The target was the T9SS type A sorting domain-containing protein from Chitinophaga pinensis.

Target sequence: MGKDAHTMGKNILLYPNPAQSSIRFQFSAQQARMSIFDAVGRQVVPASVIYAGQAIDISQLPTGVYLIQLDINGKKTVKHLLKTAE

Starting nanobody, numbered sequentially along the chain: EVQLLESGGGLVQPGGSLRLSCAASGRTSDILSMGWFRQAPGKGREFVATILLDIDYAYYGDSVKGRFTISRDNSKNTAYLQMNSLRAEDTAVYYCAAPDEASPGFVRESRFDYWGQGTQVTVSS

This is the structural model for those sequences.
């Protein structure tokens, strides 16, 4: 069974959300450049390369709401992250 | 292209309540948040509240926390701002705003790309 052809191919999934200590992204490209910003737009995690399914440690981020910007092949998109205690 | 249409402004006595509405139309599938800002005469725009649509989370400015509630209509691209316990200092033009899908931030006005024309709220005896 192949994958459903109309899955849009454009969906970017962030999980879990809410998250406590780690997150992952699902996307169809080989890699993305990820940056994390706080609610007021200050960058709190510098840009770095990530891969689909990679565990990304967020244990050092305080509880709160964050914006994660992904750059995939020059296209930027944003996902919101709710970071909760432990 | 996204268009935002506010409604619900008006004149109210101190201690009263109003509900503002913001209907989004156009390319709305890419909108991840909707927010409210306000501008009193002679002042800059102040952040009021934002609802993060992808995680259904409300975020409030300190001056309105506990008095205002932002929500959305699940069946429509509409956000609401319920304003309770209104004070004279809440008098302002209230603007609905939304960022482009690529814009990081939901508190600073410079991160919002789409704006309504504003609706006047006046709190006076």
């Amino acid at each position: 069974m192949g994958k459903d052809a109309h899955t849009m191919g454009k969906n970017i999934l962030l999980y879990p959300n809410p998250a406590q200590s780690s997150i992952r992204f699902q996307f169809s490209a080989q890699q993305a450049r990820m940056s994390i910003f706080d609610a007021v737009g200050r960058q709190v995690v510098p840009a770095s390369v990530i891969y689909a399914g990679q565990a990304i440690d967020i244990s050092q981020l305080p509880t709160g709401v964050y914006l994660i910007q992904l750059d995939i092949n020059g296209k930027k998109t944003v996902k919101h992250l709710l970071k909760t205690a432990e | 292209e996204v268009q935002l249409l506010e409604s619900g402004g008006g004149l109210v006595q101190p201690g009263g309540s109003l509900r503002l509405s913001c209907a989004a139309s156009g390319r709305t599938s890419d909108i991840l948040s909707m927010g409210w800002f306000r501008q009193a005469p002679g002042k800059g725009r102040e952040f009021v509240a934002t609802i993060l649509l992808d995680i259904d989370y409300a975020y409030y400015g300190d001056s309105v926390k506990g008095r205002f509630t932002i929500s959305r209509d699940n069946s429509k691209n509409t956000a609401y701002l319920q304003m309770n316990s209104l004070r004279a200092e809440d008098t302002a033009v209230y603007y609905c705003a939304a960022p482009d899908e690529a814009s990081p931030g939901f508190v600073r006005e410079s991160r919002f790309d789409y704006w309504g024309q504003g609706t006047q709220v006046t709190v006076s005896s």

All structures, and all judgments of whether binding rose, fell or held steady, were computed rather than measured.

## Design 1: L32Y+Y59R+F106Y

In the starting binder, L32 (CDR1) packed against target V78, Y59 (CDR2) grazed target A39, and F106 (CDR3) rested on target A39, V65 and L67. The three substitutions together were expected to reduce affinity. Y32 added contact with target H80, while R59 remained peripheral. Y106 made a backbone hydrogen bond with target A39 but left L67, and binder E101 lost its backbone bond to target V78. A hydroxyl at 106 may have suited this nonpolar patch poorly, although its effect was not isolated.

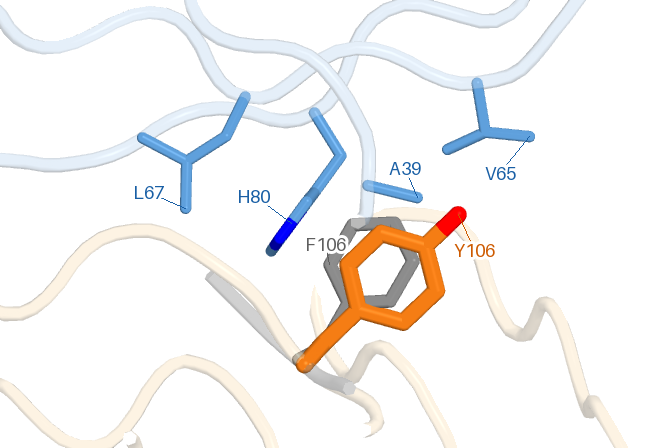
F106Y beside target A39, V65, L67 and H80, with the old side chain in gray, the new one in orange and target residues in blue. Here and below, any dashes link polar atoms that lie close in one sampled model; the discussion ignores those that don't recur across predictions.

## Design 2: Y57R+A102I+S103D+R108Y

Binder Y57 (CDR2) lay on target V65 and L82. In CDR3, A102 touched target K76 and hydrogen-bonded through its backbone to Q69, S103 brushed target L67 and V78, and R108 contacted target V40 and bonded to its backbone. This design scored far below the current lead, still the starting nanobody. No reliable binding geometry emerged. Charges at 57 and 103, both facing hydrophobic residues, were plausible liabilities.

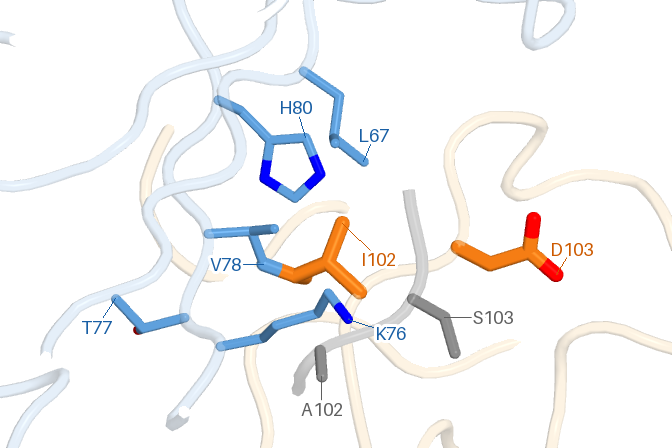
A102I and S103D with target L67, K76, T77, V78 and H80.

## Design 3: G105Y

Binder G105, in CDR3, made only glancing contact with target A39 and L67. The predicted effect of tyrosine was negative. The ring reached target F37 and G41, and binder L32 and L52 gained contacts, but E101 and A102 lost their hold on target V78, Q69 and K76. Accommodating a side chain here probably displaced the preceding part of the loop.

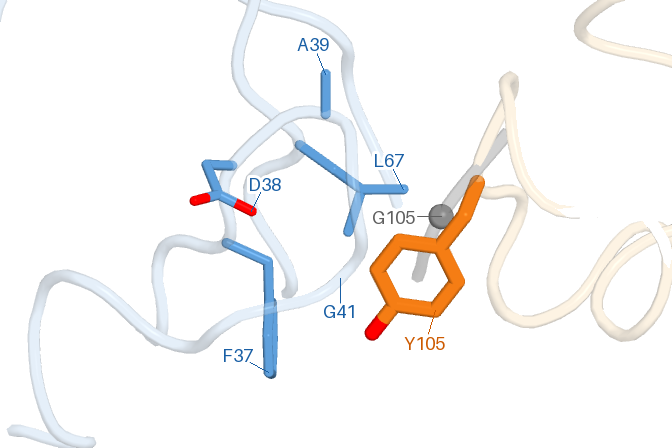
G105Y with target F37, D38, A39, G41 and L67.

## Design 4: L52I+E101S+F106E

Binder L52 (CDR2) packed against target H80, E101 paired backbone to backbone with target V78, and F106 covered target A39, V65 and L67. The combination was expected to hurt binding, and its placement on the target was uncertain. Glutamate at 106 was the likeliest cause, since burying a carboxylate against nonpolar side chains is costly, but the other substitutions may have contributed.

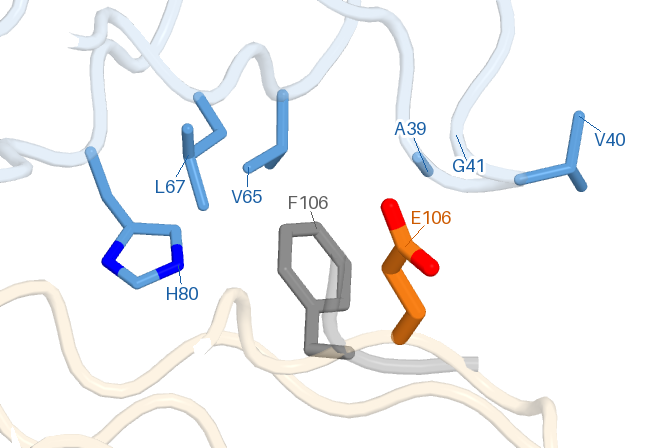
F106E with target A39, V40, G41, V65, L67 and H80.

## Design 5: A102Y

Binder A102 touched target K76 and formed a backbone hydrogen bond to Q69. With tyrosine, predicted affinity was essentially unchanged. Both contacts survived, although the bond between binder E101 and target V78 did not. The position apparently had room for a ring but offered it no new partner.

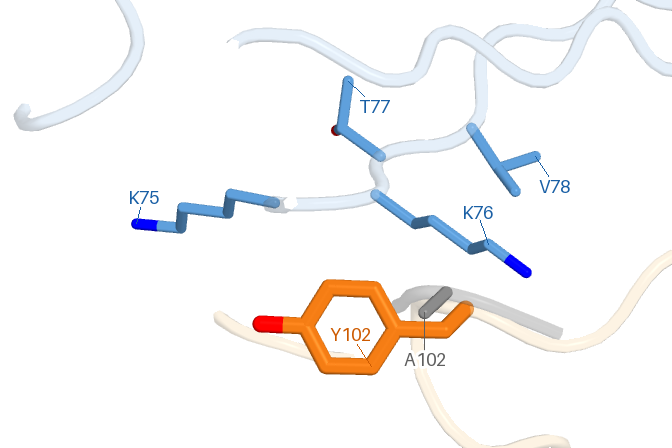
A102Y with target K75, K76, T77 and V78.

## Design 6: I55A+G105R+V107T+R108Y

Binder I55 (CDR2) leaned on target H80. In CDR3, G105 skimmed target A39 and L67, V107 packed against target A39 and V40, and R108 engaged target V40. The predicted effect was strongly negative, and the complex could not be modelled with confidence. Reduced hydrophobic contact at 55 and 107, or loss of the glycine, could each have played a part.

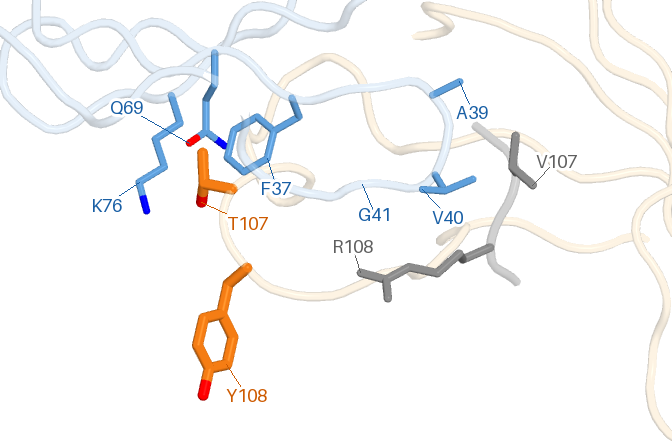
V107T and R108Y, with the variant laid onto the earlier design's pose, near target F37, A39, V40, G41, Q69 and K76.

## Design 7: A102S

Serine replaced the alanine at binder position 102, which contacted target Q69 and K76. The design scored level with the current lead and kept both contacts. Because the bond to Q69 came from the binder's backbone, it probably depended little on the side chain, consistent with A102Y.

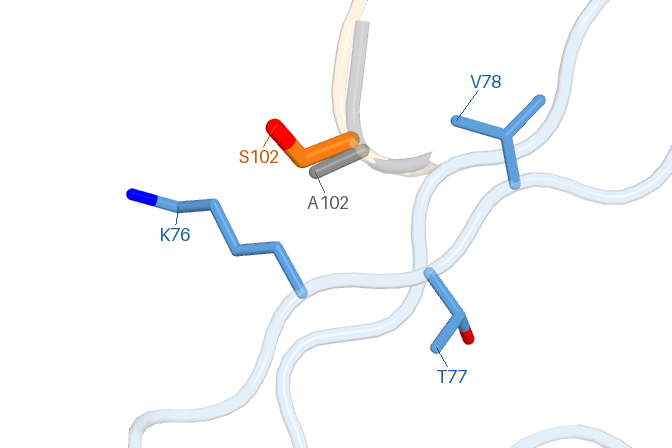
A102S with target K76, T77 and V78.

## Design 8: L52F

The leucine at binder position 52 packed against target H80. Phenylalanine was expected to leave binding about the same. It extended to target V65, and binder V107 gained a backbone bond with target A39. However, binder L32 and E101 lost their contacts with target V78, and A102 its bond to target Q69, so gains and losses may have cancelled.

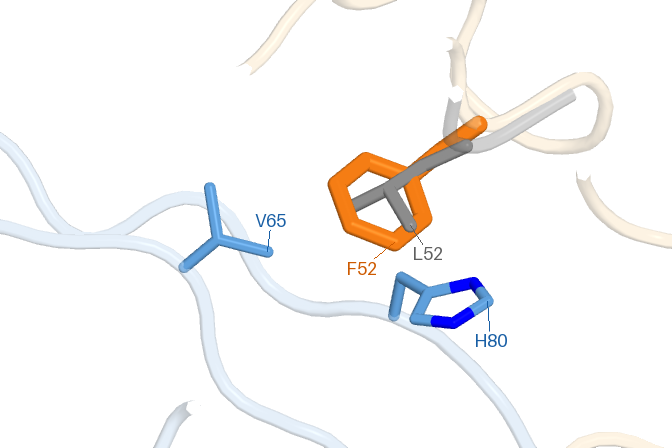
L52F with target V65 and H80.

## Design 9: S33I+D54P+Y57K+F106Y

Binder S33 (CDR1) lay at the edge of target H80, while D54 (CDR2) packed against that histidine and hydrogen-bonded to its side chain and backbone. Y57 covered target V65 and L82, and F106 covered target A39, V65 and L67. The set was expected to reduce affinity sharply, and it yielded no dependable pose. Proline could not reproduce the aspartate's side-chain hydrogen bonding, and lysine brought charge to a hydrophobic site. Either could explain the decline.

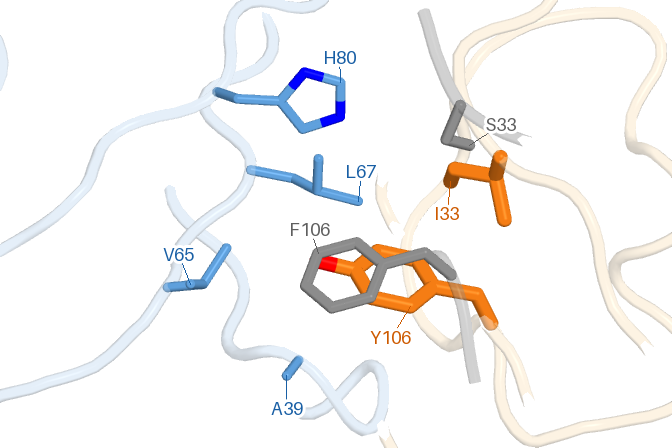
F106Y and S33I with target A39, V65, L67 and H80.

## Design 10: L32K+A102P+F112Y

Binder L32 packed against target V78, A102 contacted target Q69 and K76, and F112 (CDR3) had no persistent partner on the target. This design scored above the starting nanobody and became the current lead.

P102 now sat on target V78 and H80, while K32 only grazed H80 and Y112 stayed off the interface. Binder P104 gained packing on target V78, Y59 on V65, and V107 a backbone bond with A39. Binder D54 and E101 lost their bonds to the target backbone, and R108 its packing on target V40. Proline may have stiffened CDR3 while supplying a nonpolar surface for the target strand, but it was not tested alone.

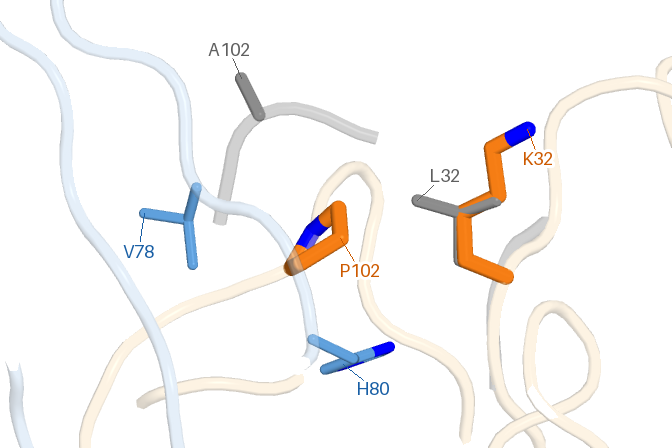
A102P and L32K, with the old binder laid onto the new pose, beside target V78 and H80.

## Design 11: S103A

Binder S103, between two prolines in the current lead, lightly touched target L67 and V78. Removing its hydroxyl was expected to hurt binding. Alanine made the same light contacts, but binder P102 lost target H80, P104 lost target V78, and a salt bridge between binder D30 and target K10 disappeared. In this sequence context, the serine may have helped position its neighbours.

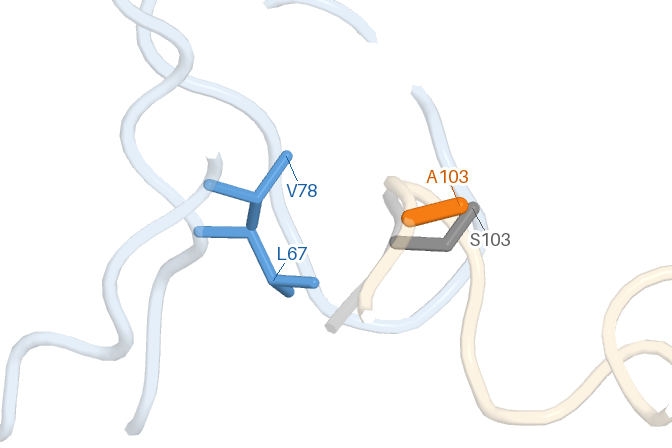
S103A with target L67 and V78.

## Design 12: G105A

In the current lead, binder G105 skirted the target loop from D38 to G41, as well as L67. Alanine scored far below glycine. Its methyl group met target V40, but the P102–H80, P104–V78 and D30–K10 contacts (binder residue first) were lost. Since tyrosine had also been unfavorable, the position probably needed glycine's backbone freedom or its close approach to the target loop.

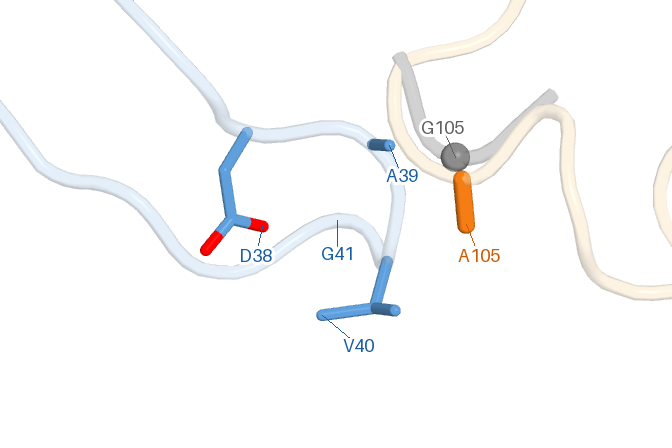
G105A with target D38, A39, V40 and G41.

## Design 13: Y57H

Binder Y57 packed against target V65 and L82. The predicted effect of histidine was roughly neutral. The smaller ring retained both contacts, and binder L52 gained target V65, suggesting that a flat ring was sufficient here. The salt bridge from binder D30 to target K10 was again absent, so its loss alone was unlikely to explain the two preceding outcomes.

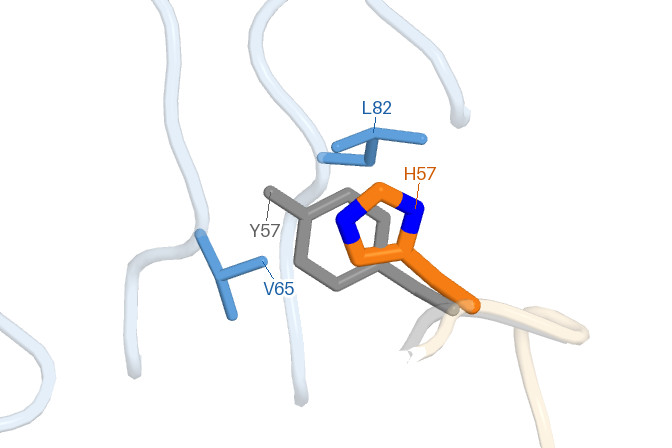
Y57H with target V65 and L82.

## Design 14: Y59M

Binder Y59 bridged target A39 and V65 in the current lead. Methionine was expected to reduce affinity substantially. It kept V65 but not A39. Binder P104 shifted from target V78 to L67, F106 picked up target H80, and the salt bridge to target K10 was lost. A flexible chain probably could not replace the broad ring spanning the target's loop and strand.

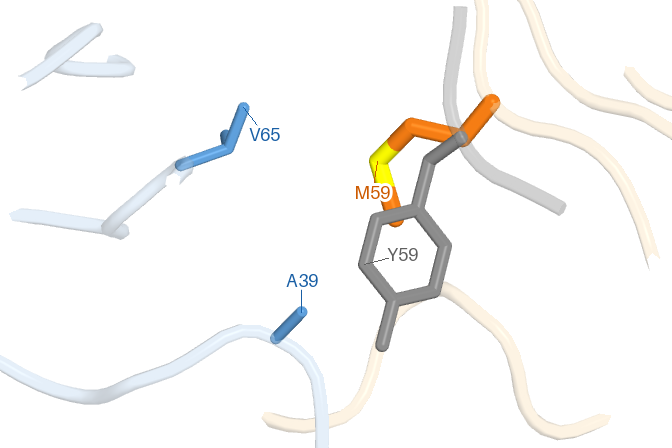
Y59M with target A39 and V65.

## Design 15: D54Q+Y57M+P102V

Binder D54 hydrogen-bonded to target H80, Y57 lay on target V65 and L82, and P102 on target V78 and H80. The design scored well below the current lead and had no trustworthy bound model. Altering a polar anchor and two rings at once may have loosened the hold around target H80, although the individual costs could not be separated.

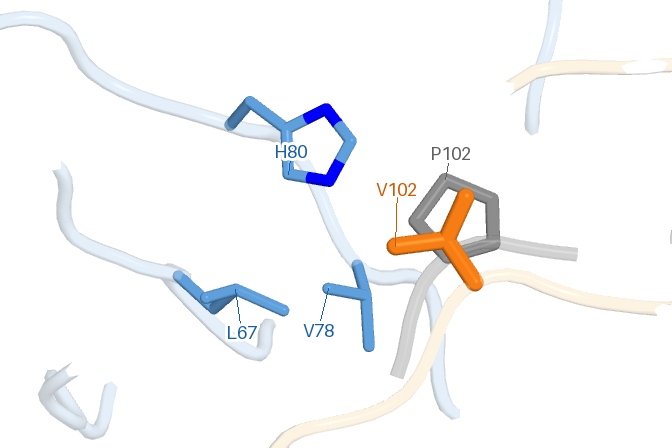
P102V with target L67, V78 and H80.

## Design 16: R108Y

In the current lead, binder R108 hydrogen-bonded to the backbone of target V40 without packing against it. Tyrosine was expected to enhance affinity, and this design became the current lead.

Y108 kept the hydrogen bond and added packing on V40, plausibly because an aromatic ring complements valine better than a charged side chain does. Binder D30 and E101 gained target H6, and I55 gained target L82, while V107 lost its backbone bond with target A39. The declines in designs 2 and 6, which also contained R108Y, therefore probably came from their other substitutions or their different parent sequence.

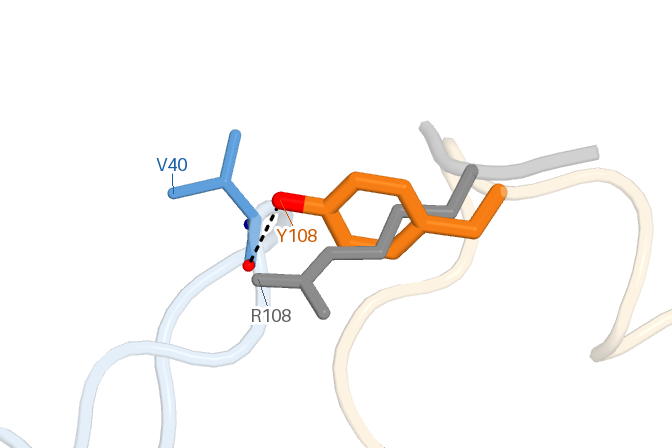
R108Y with target V40.

## Design 17: I31L+P99A+S103A+S110D

Binder I31 (CDR1), P99 and S110 (both CDR3) had no lasting target contacts, and S103 brushed target L67 and V78. The predicted effect was positive, and all four substitutions were carried forward.

None of the new side chains added contacts directly. Instead, binder P102 gained target K79, P104 gained L67, and G105 formed a backbone bond with D38, while binder I55 lost target L82 and E101 lost H6. The substitutions may have reshaped CDR3 indirectly, but the contacts did not reveal which mattered. S103A had been unfavorable alone in an earlier lead, so it was either context-dependent or outweighed here.

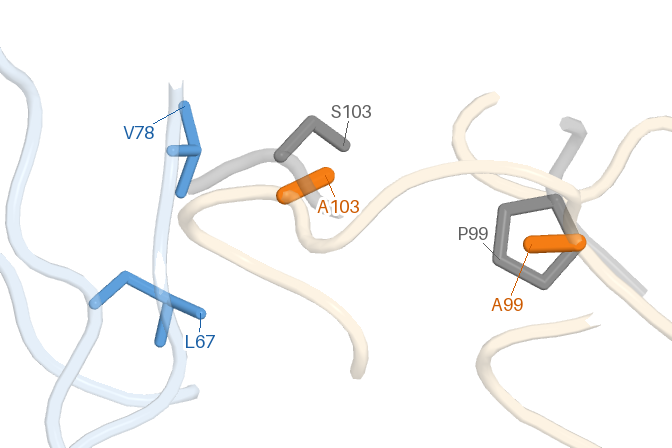
S103A and P99A with target L67 and V78.

## What the predictions favored

Design 17 was the best overall. It carried I31L+L32K+P99A+A102P+S103A+R108Y+S110D+F112Y, had a confidently modelled interface, and scored far above the starting nanobody.

Final sequence: EVQLLESGGGLVQPGGSLRLSCAASGRTSDLKSMGWFRQAPGKGREFVATILLDIDYAYYGDSVKGRFTISRDNSKNTAYLQMNSLRAEDTAVYYCAAADEPAPGFVYEDRYDYWGQGTQVTVSS

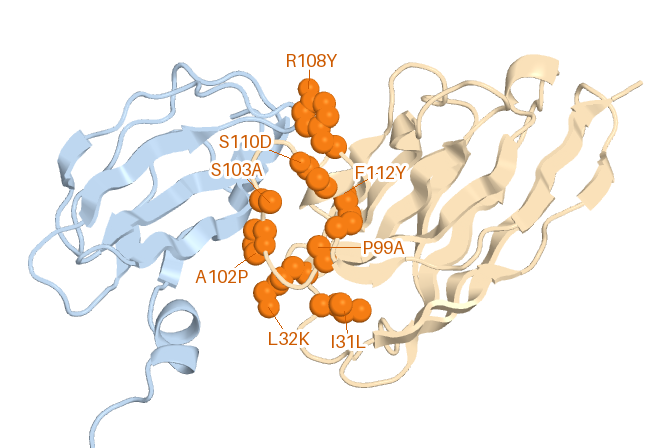
The whole final complex, with the target in pale blue, the binder in pale orange and side chains that differ from the start as orange spheres.

The predictions favored a largely hydrophobic interface secured by hydrogen bonds to the target backbone. In CDR3, binder P102 and P104 covered the strand surface formed by target F37, L67, V78, K79 and H80. Glycine at 105, the best-supported requirement, began a stretch through 107 that paired with the backbone of target D38 and A39. Nonpolar F106 and V107 packed against target A39, V40, V65 and L67, and tyrosine at 108 offered target V40 both a ring and a hydrogen bond.

In CDR2, the favored arrangement surrounded target H80 with hydrophobic residues at binder positions 52 and 55 and a hydrogen-bonding aspartate at 54. It also placed a ring, tyrosine or histidine, at 57 against target V65 and L82, and tyrosine at 59 across target A39 and V65.

The clearest things to avoid were a side chain at binder position 105 and replacement of the ring at 59 by methionine. The predictions also disfavored charges at 57, 103 and 106, tyrosine at 106, and loss of the aspartate at 54, although these were seen only in combination with other substitutions.